# Mutating an antibody Fv against an anti-sigma factor antagonist

The target is an anti-sigma factor antagonist from Solirubrobacterales.

Target sequence: MDANPIVLDETAGDVVVVVVEGEHDIYTAPTLRERLDEALGRGGGIVVDLTAATFVDSSVLGALLDARRRAIEAGQGYVVCVGDAVEPGVQRILDITGLVPVLPVLQGREEAITAARSSNGTSE

Starting Fv, numbered sequentially along each chain: VH: EVTLKESGPALVKPTQTLTLTCTFSGFSLSTIGIAVGWIRQPPGKALEWLANINWKDEKAYNPSLKNRLTISKDTSKNQVVLTMTNMDPVDTATYYCARTDWFIIDVWGQGTMVTVSS VL: DIQMTQSPSSLSASVGDRVTITCLASEDIYVFLAWYQQKPGKAPKLLIYAANNLESGVPSRFSGSGSGTDYTLTISSLQPEDFATYYCQQALILPYTFGGGTKVEIK

Co-folded model of the target and the binder:
Amino acid sequence: MDANPIVLDETAGDVVVVVVEGEHDIYTAPTLRERLDEALGRGGGIVVDLTAATFVDSSVLGALLDARRRAIEAGQGYVVCVGDAVEPGVQRILDITGLVPVLPVLQGREEAITAARSSNGTSE
Amino acid sequence: EVTLKESGPALVKPTQTLTLTCTFSGFSLSTIGIAVGWIRQPPGKALEWLANINWKDEKAYNPSLKNRLTISKDTSKNQVVLTMTNMDPVDTATYYCARTDWFIIDVWGQGTMVTVSS
Amino acid sequence: DIQMTQSPSSLSASVGDRVTITCLASEDIYVFLAWYQQKPGKAPKLLIYAANNLESGVPSRFSGSGSGTDYTLTISSLQPEDFATYYCQQALILPYTFGGGTKVEIK
């Protein structure tokens, strides 16, 4: 069983949810970049859901930030979300880096989908 | 309390294979987020990262050297081993073993000087 | 690969001086930057991680700042034990890469 899947959930239609589960780091970041490329290719809003992530490192945040830049350039809404209780392995890097307001990070998948949908198609 | 110590030959001839062992204490390589790896420094020059192996047995190598490097671990012995093939005089350097906590290289061994010459 | 360019390559300073060392990354590294001190014949010692977080046991006269591609290490009042070579290192993507070093010498 793959304990660290990265899956695109397209059930919201105009927003693609990239579901990140388990432990992710510099060794799995290439797979994450591929999934983010696929989500960007859909042309709609993007939510990266870290609710089930148990560990992320700088390479994961780097991939998320690169996807954010590309989403902004394309006019696509882009939001990262976490659950009610953030795993220590995720919270530490968000705290150290100060990236919660930058990404941005919201609590709850539904709130993130709404935000990404509202931002989609906005010009810089 | 956290220590790493490098061991291996001080002198290697060109074309030979270098094997370096890092023996560490005060932490476990099974701990989530922990990696052990190797960095080298030619005399008077900058540091160059070579390889890491992490708690999940995932391995990463400097792409400029990846066909020459092999890294492995023995968690029960608290050891990490680096093998580097086809040594050349330009590989003369001090070789350091180091711990990475998450993305932070926080503890270094003393280093071992390896000279490659005829 | 992300290239790290340090400046100056060397500097001379007196005890008590304020010293600044700069590090430029070839692309945005989003504060994933560390600073190390290395004395002759010794291993590097971590001073600062994630651009501005002081490692435990490191004197408060050391500080880091910067964002994007531009980062700075500052020693607010140089002490005799601070004469060493300083390296920056990016921790965003493999291979981890180091700056060329800045040697701080006594004037």

Every structure and binding outcome here is a computed prediction, and none comes from measurement.

## Heavy Ala60→Tyr / heavy Asp101→Gly / light Tyr96→Trp

This mutant of CDR-H2, CDR-H3 and CDR-L3 is computed to be unfavorable against the starting Fv, which remains the baseline. Two side chains grow, and CDR-H3 trades a negative charge for backbone flexibility. Neither antibody is placed reliably on the target, so contacts cannot explain the decline.

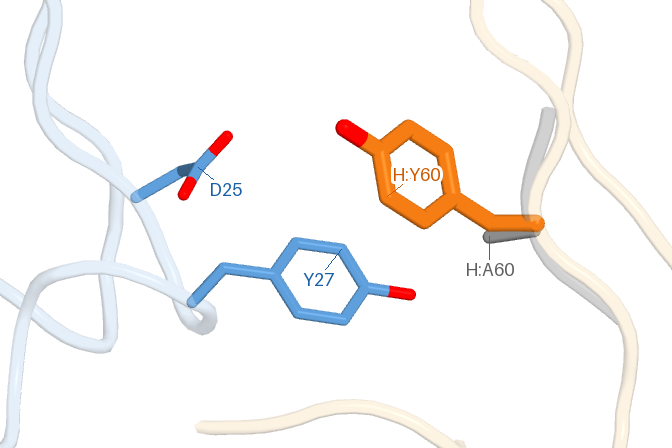
Heavy Ala60→Tyr is shown with the old binder laid onto the new pose, the old side chain in gray, the new one in orange, and target Asp25 and Tyr27 in blue. The close-ups each come from a single predicted structure, whose polar contacts are dashed; some don't hold up in repeat predictions, and the text doesn't count them.

## Light Asn53→Ser

Shortening this polar CDR-L2 side chain is computed to be neutral. The serine grazes target Ile96, but a small hydroxyl side chain offers little to a hydrocarbon surface. The baseline, which has no dependable binding geometry for comparison, is retained.

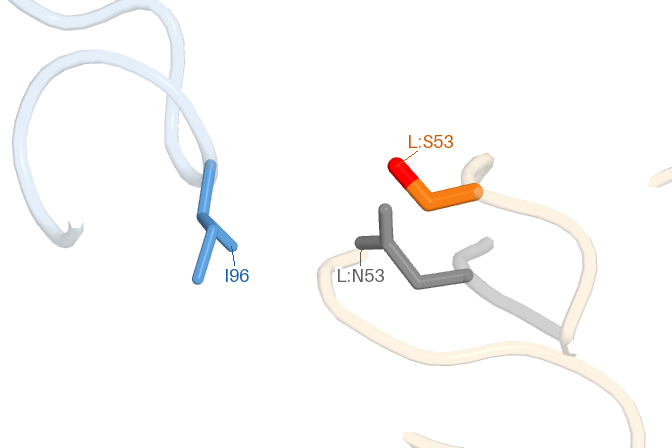
Light Asn53→Ser is shown with target Ile96.

## Heavy Lys56→His / heavy Lys59→Gly / heavy Asp101→Asn

Together, these mutations are computed to make little difference. They remove two positive charges from CDR-H2 and a negative charge from CDR-H3. The antibody's position is uncertain both before and after, leaving no contacts to interpret, and the baseline stands.

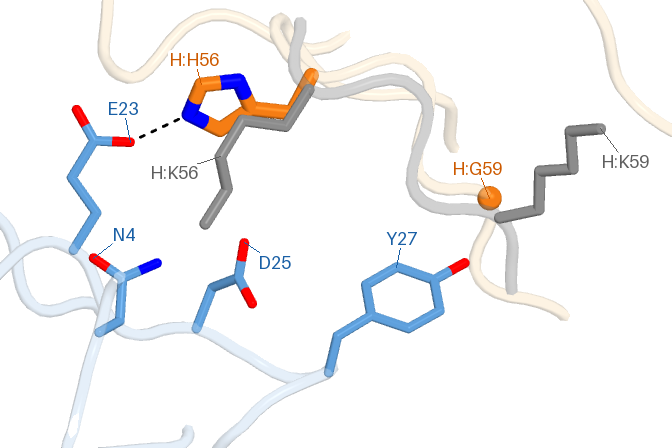
Heavy Lys56→His / heavy Lys59→Gly appear with target Asn4, Glu23, Asp25 and Tyr27.

## Light Tyr30→Phe

Removing the hydroxyl from this CDR-L1 ring is computed to be unfavorable. Phenylalanine keeps the aromatic surface but lacks tyrosine's hydrogen-bonding group. With neither complex well defined, the loss cannot be traced to a contact. The baseline keeps tyrosine.

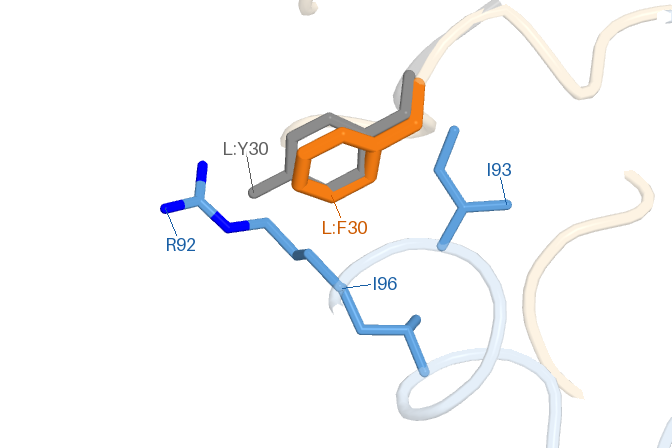
Light Tyr30→Phe is drawn with target Arg92, Ile93 and Ile96, with the old binder laid onto the new pose.

## Heavy Ile104→Trp / light Asn53→Met

A bulky ring in CDR-H3, paired with a nonpolar chain in CDR-L2, is computed to be unfavorable. Added hydrophobic surface generally helps only where it meets a complementary patch. No settled interface emerges here to explain the result, and both mutations are dropped.

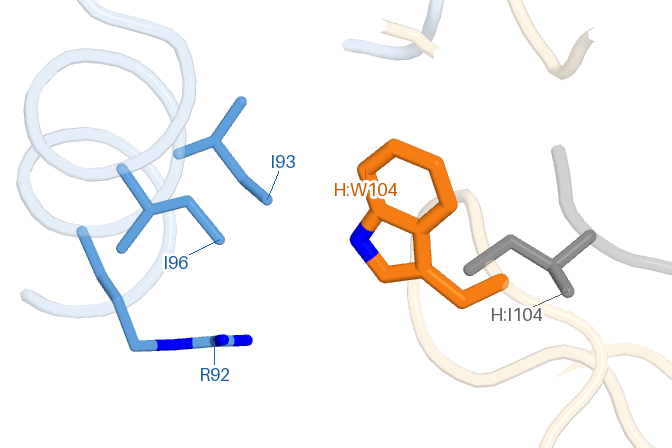
Heavy Ile104→Trp is shown with target Arg92, Ile93 and Ile96.

## Heavy Ile32→Val / heavy Ile104→Ser / light Leu92→Trp

The computed effect of trimming side chains in CDR-H1 and CDR-H3 while enlarging one in CDR-L3 is unfavorable. The placement again remains too uncertain to supply a structural reason, and the starting Fv is still the baseline.

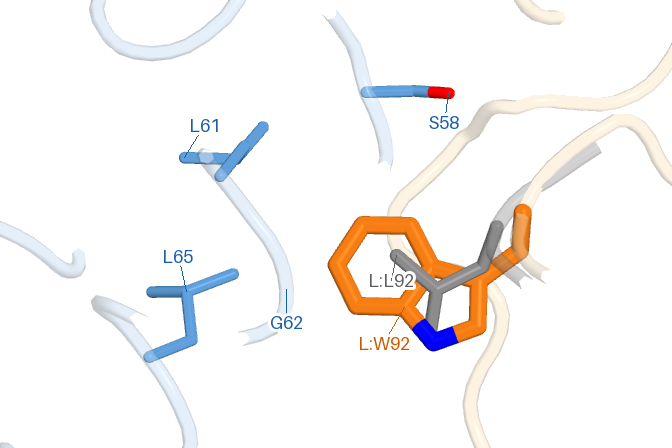
Light Leu92→Trp appears with target Ser58, Leu61, Gly62 and Leu65.

## Heavy Glu58→Arg

This charge reversal in CDR-H2 is computed to be strongly favorable. The antibody, previously without a reliable position, now adopts a defined one. Heavy Arg58 forms a salt bridge with target Asp25 and lies against both that residue and Tyr27 in the same loop.

Arginine suits such a site because its positive guanidinium group complements a carboxylate, while its flat face and long stem can rest on an aromatic ring. The original glutamate may have been repelled by target Asp25. As the only mutation, it earns the credit, and the mutant becomes the baseline.

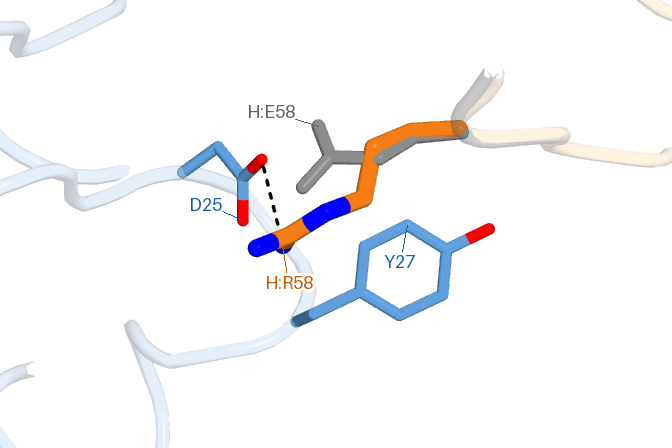
Heavy Glu58→Arg is shown with target Asp25 and Tyr27, with the old binder laid onto the new pose.

## Heavy Ile32→Ser / heavy Trp102→Tyr / light Asn53→Lys

Spanning CDR-H1, CDR-H3 and CDR-L2, this combination is computed to be favorable. Heavy Tyr102 preserves the tryptophan's packing against target Phe55, Gly89, Arg92 and Ile93, and also reaches Ile96. The hydrogen bond from this position moves from the backbone of target Val56 to that of Gly89.

Light Lys53 rests on target Ile96 and Thr97, whereas asparagine only brushed Ile96. In exchange, light Tyr49 loses its packing there, and heavy Ser32 merely skims target Phe55 and Gly89, where isoleucine sat against Phe55. Better coverage of the target helix may outweigh these losses, though no mutation can be credited alone. All three enter the baseline.

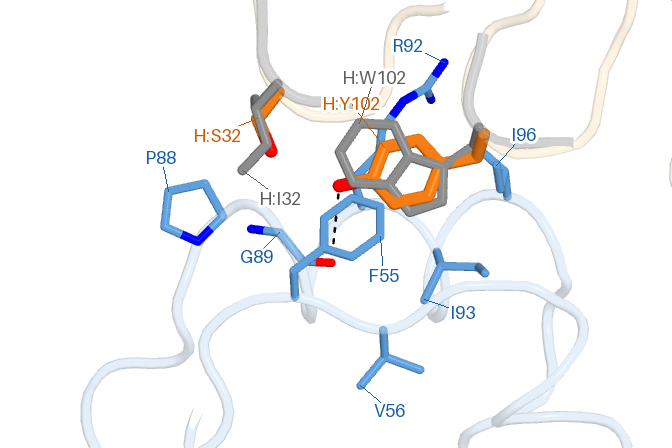
Heavy Trp102→Tyr / heavy Ile32→Ser are drawn with target Phe55, Val56, Gly89, Arg92, Ile93 and Ile96.

## Heavy Ala35→Arg / light Leu94→Met

A favorable effect is computed for this pair in CDR-H1 and CDR-L3. Heavy position 35 makes no persistent target contact as either alanine or arginine, and light Met94 lies against target Ile26 as leucine did. Neighboring light Ile93 now also meets that isoleucine, while heavy Arg58 loses its packing against target Asp25 but keeps the salt bridge.

Flexible methionine may help CDR-L3 settle around target Ile26, but the contacts do not establish which mutation matters. Both are carried into the baseline.

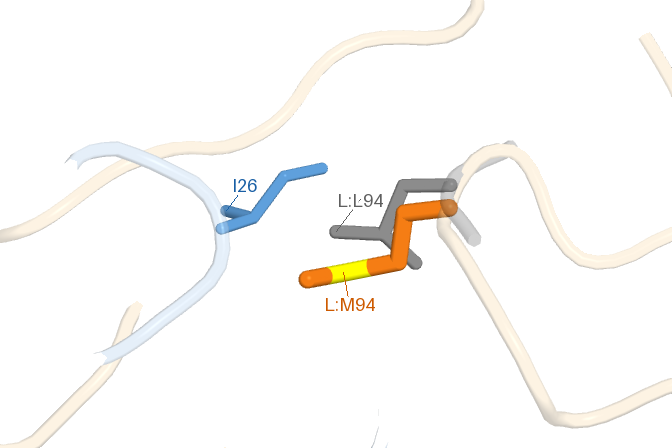
Light Leu94→Met is shown with target Ile26.

## Heavy Trp55→Tyr / heavy Tyr102→Phe / light Phe32→Leu

Replacing these aromatic residues of CDR-H2, CDR-H3 and CDR-L1 is computed to be strongly unfavorable. Heavy Phe102 retains target Phe55, Arg92 and Ile93 but loses Gly89 and Ile96, and it has no hydroxyl for the backbone hydrogen bond. Light Leu32 still meets target Ser58 and Thr97 but no longer reaches Leu61.

The antibody also shifts. Backbone hydrogen bonds from heavy Lys59 to target Tyr27 and from light Leu92 to target Ser58 disappear, as does packing between heavy Phe103 and target Thr97. Heavy Tyr55, replacing a tryptophan with no steady contact, hydrogen-bonds to target Glu23, as does heavy Ser32, and heavy Arg35 gains a salt bridge to target Asp57. These new polar contacts apparently cannot replace the old fit, and the baseline stays.

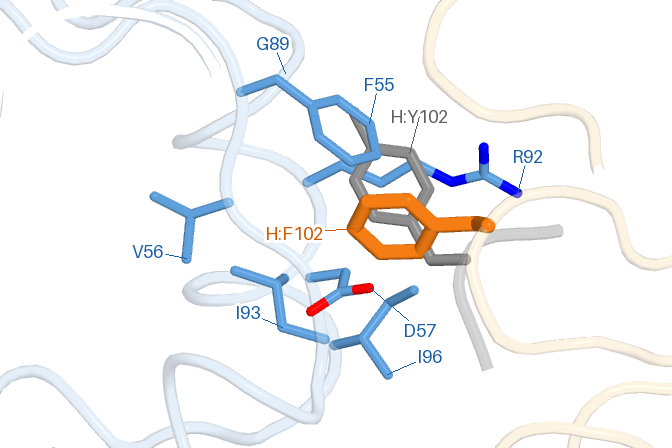
Heavy Tyr102→Phe appears with target Phe55, Gly89, Arg92, Ile93 and Ile96.

## Heavy Arg58→Gly / light Tyr30→Arg / light Phe32→Tyr

This mutant of CDR-H2 and CDR-L1 is computed to be highly unfavorable, and it no longer docks in a reliable position. Glycine cannot reproduce arginine's salt bridge to target Asp25 or its packing against Tyr27. In the baseline, light Tyr30 covers target Gly62 and Leu65, and light Phe32 covers target Ser58, Leu61 and Thr97. Added charge and polarity may fit poorly beside those leucines, although the causes cannot be separated. None of the mutations is kept.

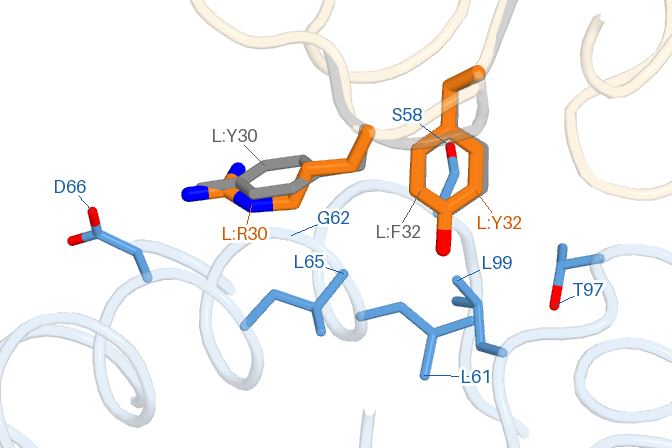
Light Phe32→Tyr / light Tyr30→Arg are shown with target Ser58, Leu61, Gly62, Leu65 and Thr97.

## Heavy Phe103→Tyr / light Phe32→Asp

For these mutations in CDR-H3 and CDR-L1, the computed outcome is strongly unfavorable. In the baseline, heavy Phe103 sits against target Ser58, Ile93, Ile96 and Thr97, sharing a patch with light Phe32. The mutant has no well-defined interface. Burying a hydroxyl or, especially, a carboxylate costs hydration energy, which could explain the loss. The baseline retains both phenylalanines.

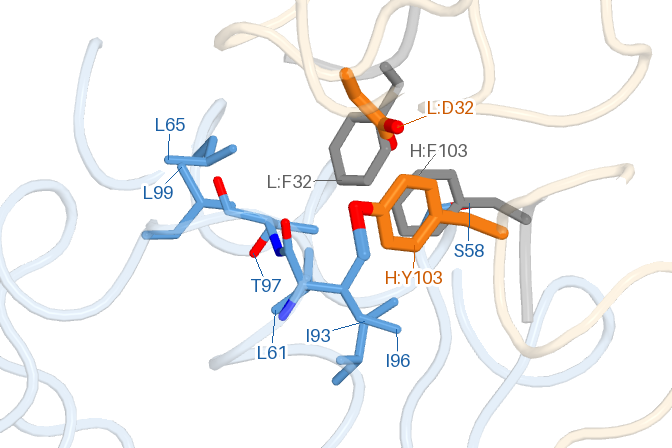
Heavy Phe103→Tyr / light Phe32→Asp are drawn with target Ser58, Leu61, Ile93, Ile96 and Thr97.

## Light Tyr30→Met / light Ala50→Trp

The pair, in CDR-L1 and CDR-L2, is computed to be sharply unfavorable and leaves the antibody's placement uncertain. Methionine removes the flat ring lying over target Gly62 and Leu65. Light Ala50 only grazes target Ile96, but that need not mean there is room for tryptophan. Lost packing, crowding or both may be responsible, and the baseline is unchanged.

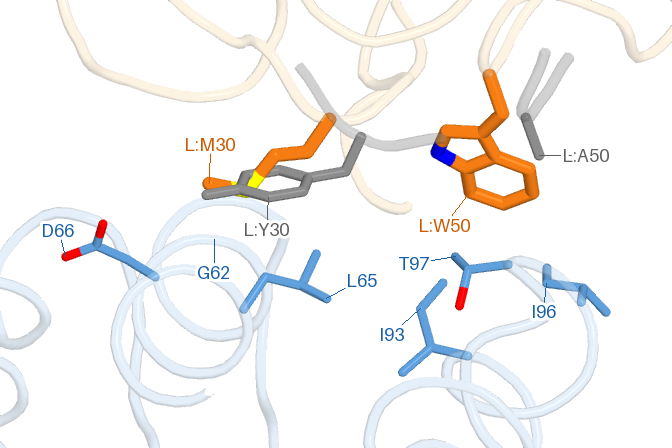
Light Tyr30→Met / light Ala50→Trp appear with target Gly62, Leu65, Asp66, Ile93, Ile96 and Thr97.

## Heavy Arg58→His / light Phe32→Ser

Shortening these CDR-H2 and CDR-L1 side chains is computed to be strongly unfavorable. Heavy His58 packs against target Asp25 and Tyr27, but a hydrogen bond replaces the salt bridge. Light Ser32 gives up the ring's packing against target Ser58, Leu61 and Thr97, leaving only a glancing contact with Thr97.

Light Val31 and Lys53 also lose their packing against target Thr97 and Ile96, respectively, and light Ala91 loses its backbone hydrogen bond to target Ser58. New contacts from heavy Asn54 to target Asp25 and from light Tyr30 to target Leu99 and Val102 seem insufficient to compensate. The mutant is set aside.

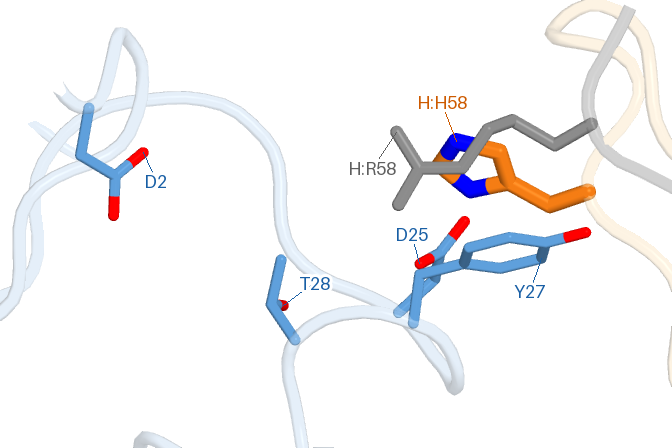
Heavy Arg58→His is shown with target Asp2, Asp25, Tyr27 and Thr28.

## Heavy Trp55→Lys / light Tyr49→Trp

A large unfavorable effect is computed for these mutations in CDR-H2 and the light framework. Heavy Lys55 brushes target Glu23, where tryptophan had no steady contact, and light Trp49 packs against target Ile96, which tyrosine only skimmed. Heavy Arg35 gains a salt bridge to target Asp25, and light Ile93 reaches target Ser59.

Meanwhile, light Val31 and Lys53 lose their packing against target Thr97 and Ile96, respectively. The larger framework ring may displace its neighbors, or heavy Trp55 may support its own loop, but the contacts do not explain so large a decline. The baseline holds.

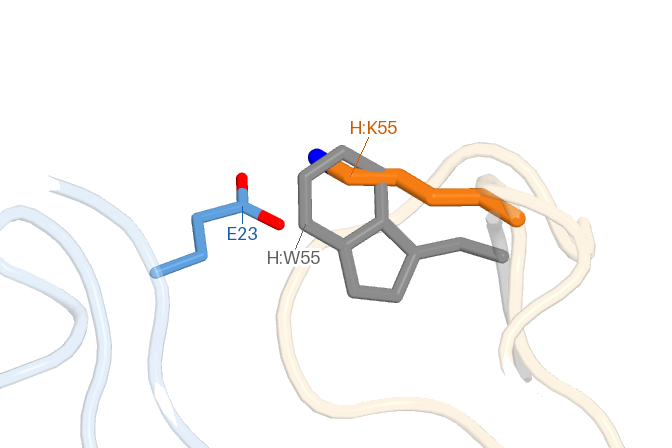
Heavy Trp55→Lys is drawn with target Glu23.

## Heavy Ile32→Ser / Ala35→Arg / Glu58→Arg / Trp102→Tyr with light Asn53→Lys / Leu94→Met

The best design overall carries these six mutations. It is computed to be far more favorable than the starting Fv, and its interface is predicted with moderate confidence.

Final Fv: VH: EVTLKESGPALVKPTQTLTLTCTFSGFSLSTSGIRVGWIRQPPGKALEWLANINWKDRKAYNPSLKNRLTISKDTSKNQVVLTMTNMDPVDTATYYCARTDYFIIDVWGQGTMVTVSS VL: DIQMTQSPSSLSASVGDRVTITCLASEDIYVFLAWYQQKPGKAPKLLIYAANKLESGVPSRFSGSGSGTDYTLTISSLQPEDFATYYCQQALIMPYTFGGGTKVEIK

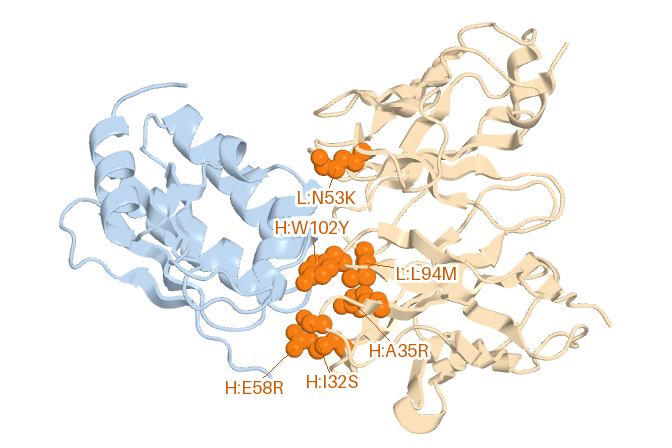
The whole final complex shows the target in pale blue and the binder in pale orange, with side chains that differ from the start as orange spheres.

## What the predictions favor against this target

At the target's acidic loop, the predictions favor positive side chains. The clearest case is heavy Arg58, which pairs with target Asp25 and rests on Tyr27. Heavy Lys56 adds a salt bridge to target Glu23, the heavy Lys59 backbone hydrogen-bonds to target Tyr27, and nonpolar light Ile93 and Met94 cover target Ile26.

Across the target helices, they favor aromatic rings: heavy Tyr102 with its hydrogen bond to target Gly89, heavy Phe103 and light Phe32 around target Ser58 and Thr97, and light Tyr30 over target Gly62 and Leu65. Light Val31 and Lys53 extend this packing, heavy Asp101 complements target Arg92, and the backbones of light Ala91 and Leu92 hydrogen-bond to target Ser58.

The predictions argue against giving up heavy Arg58, replacing those rings, or changing heavy Trp55 and light Tyr49 together. Every mutant that makes light Phe32 smaller or more polar fares much worse, although each carries other mutations too. Preserving the existing packing appears to matter more for predicted binding than adding polar contacts at its expense.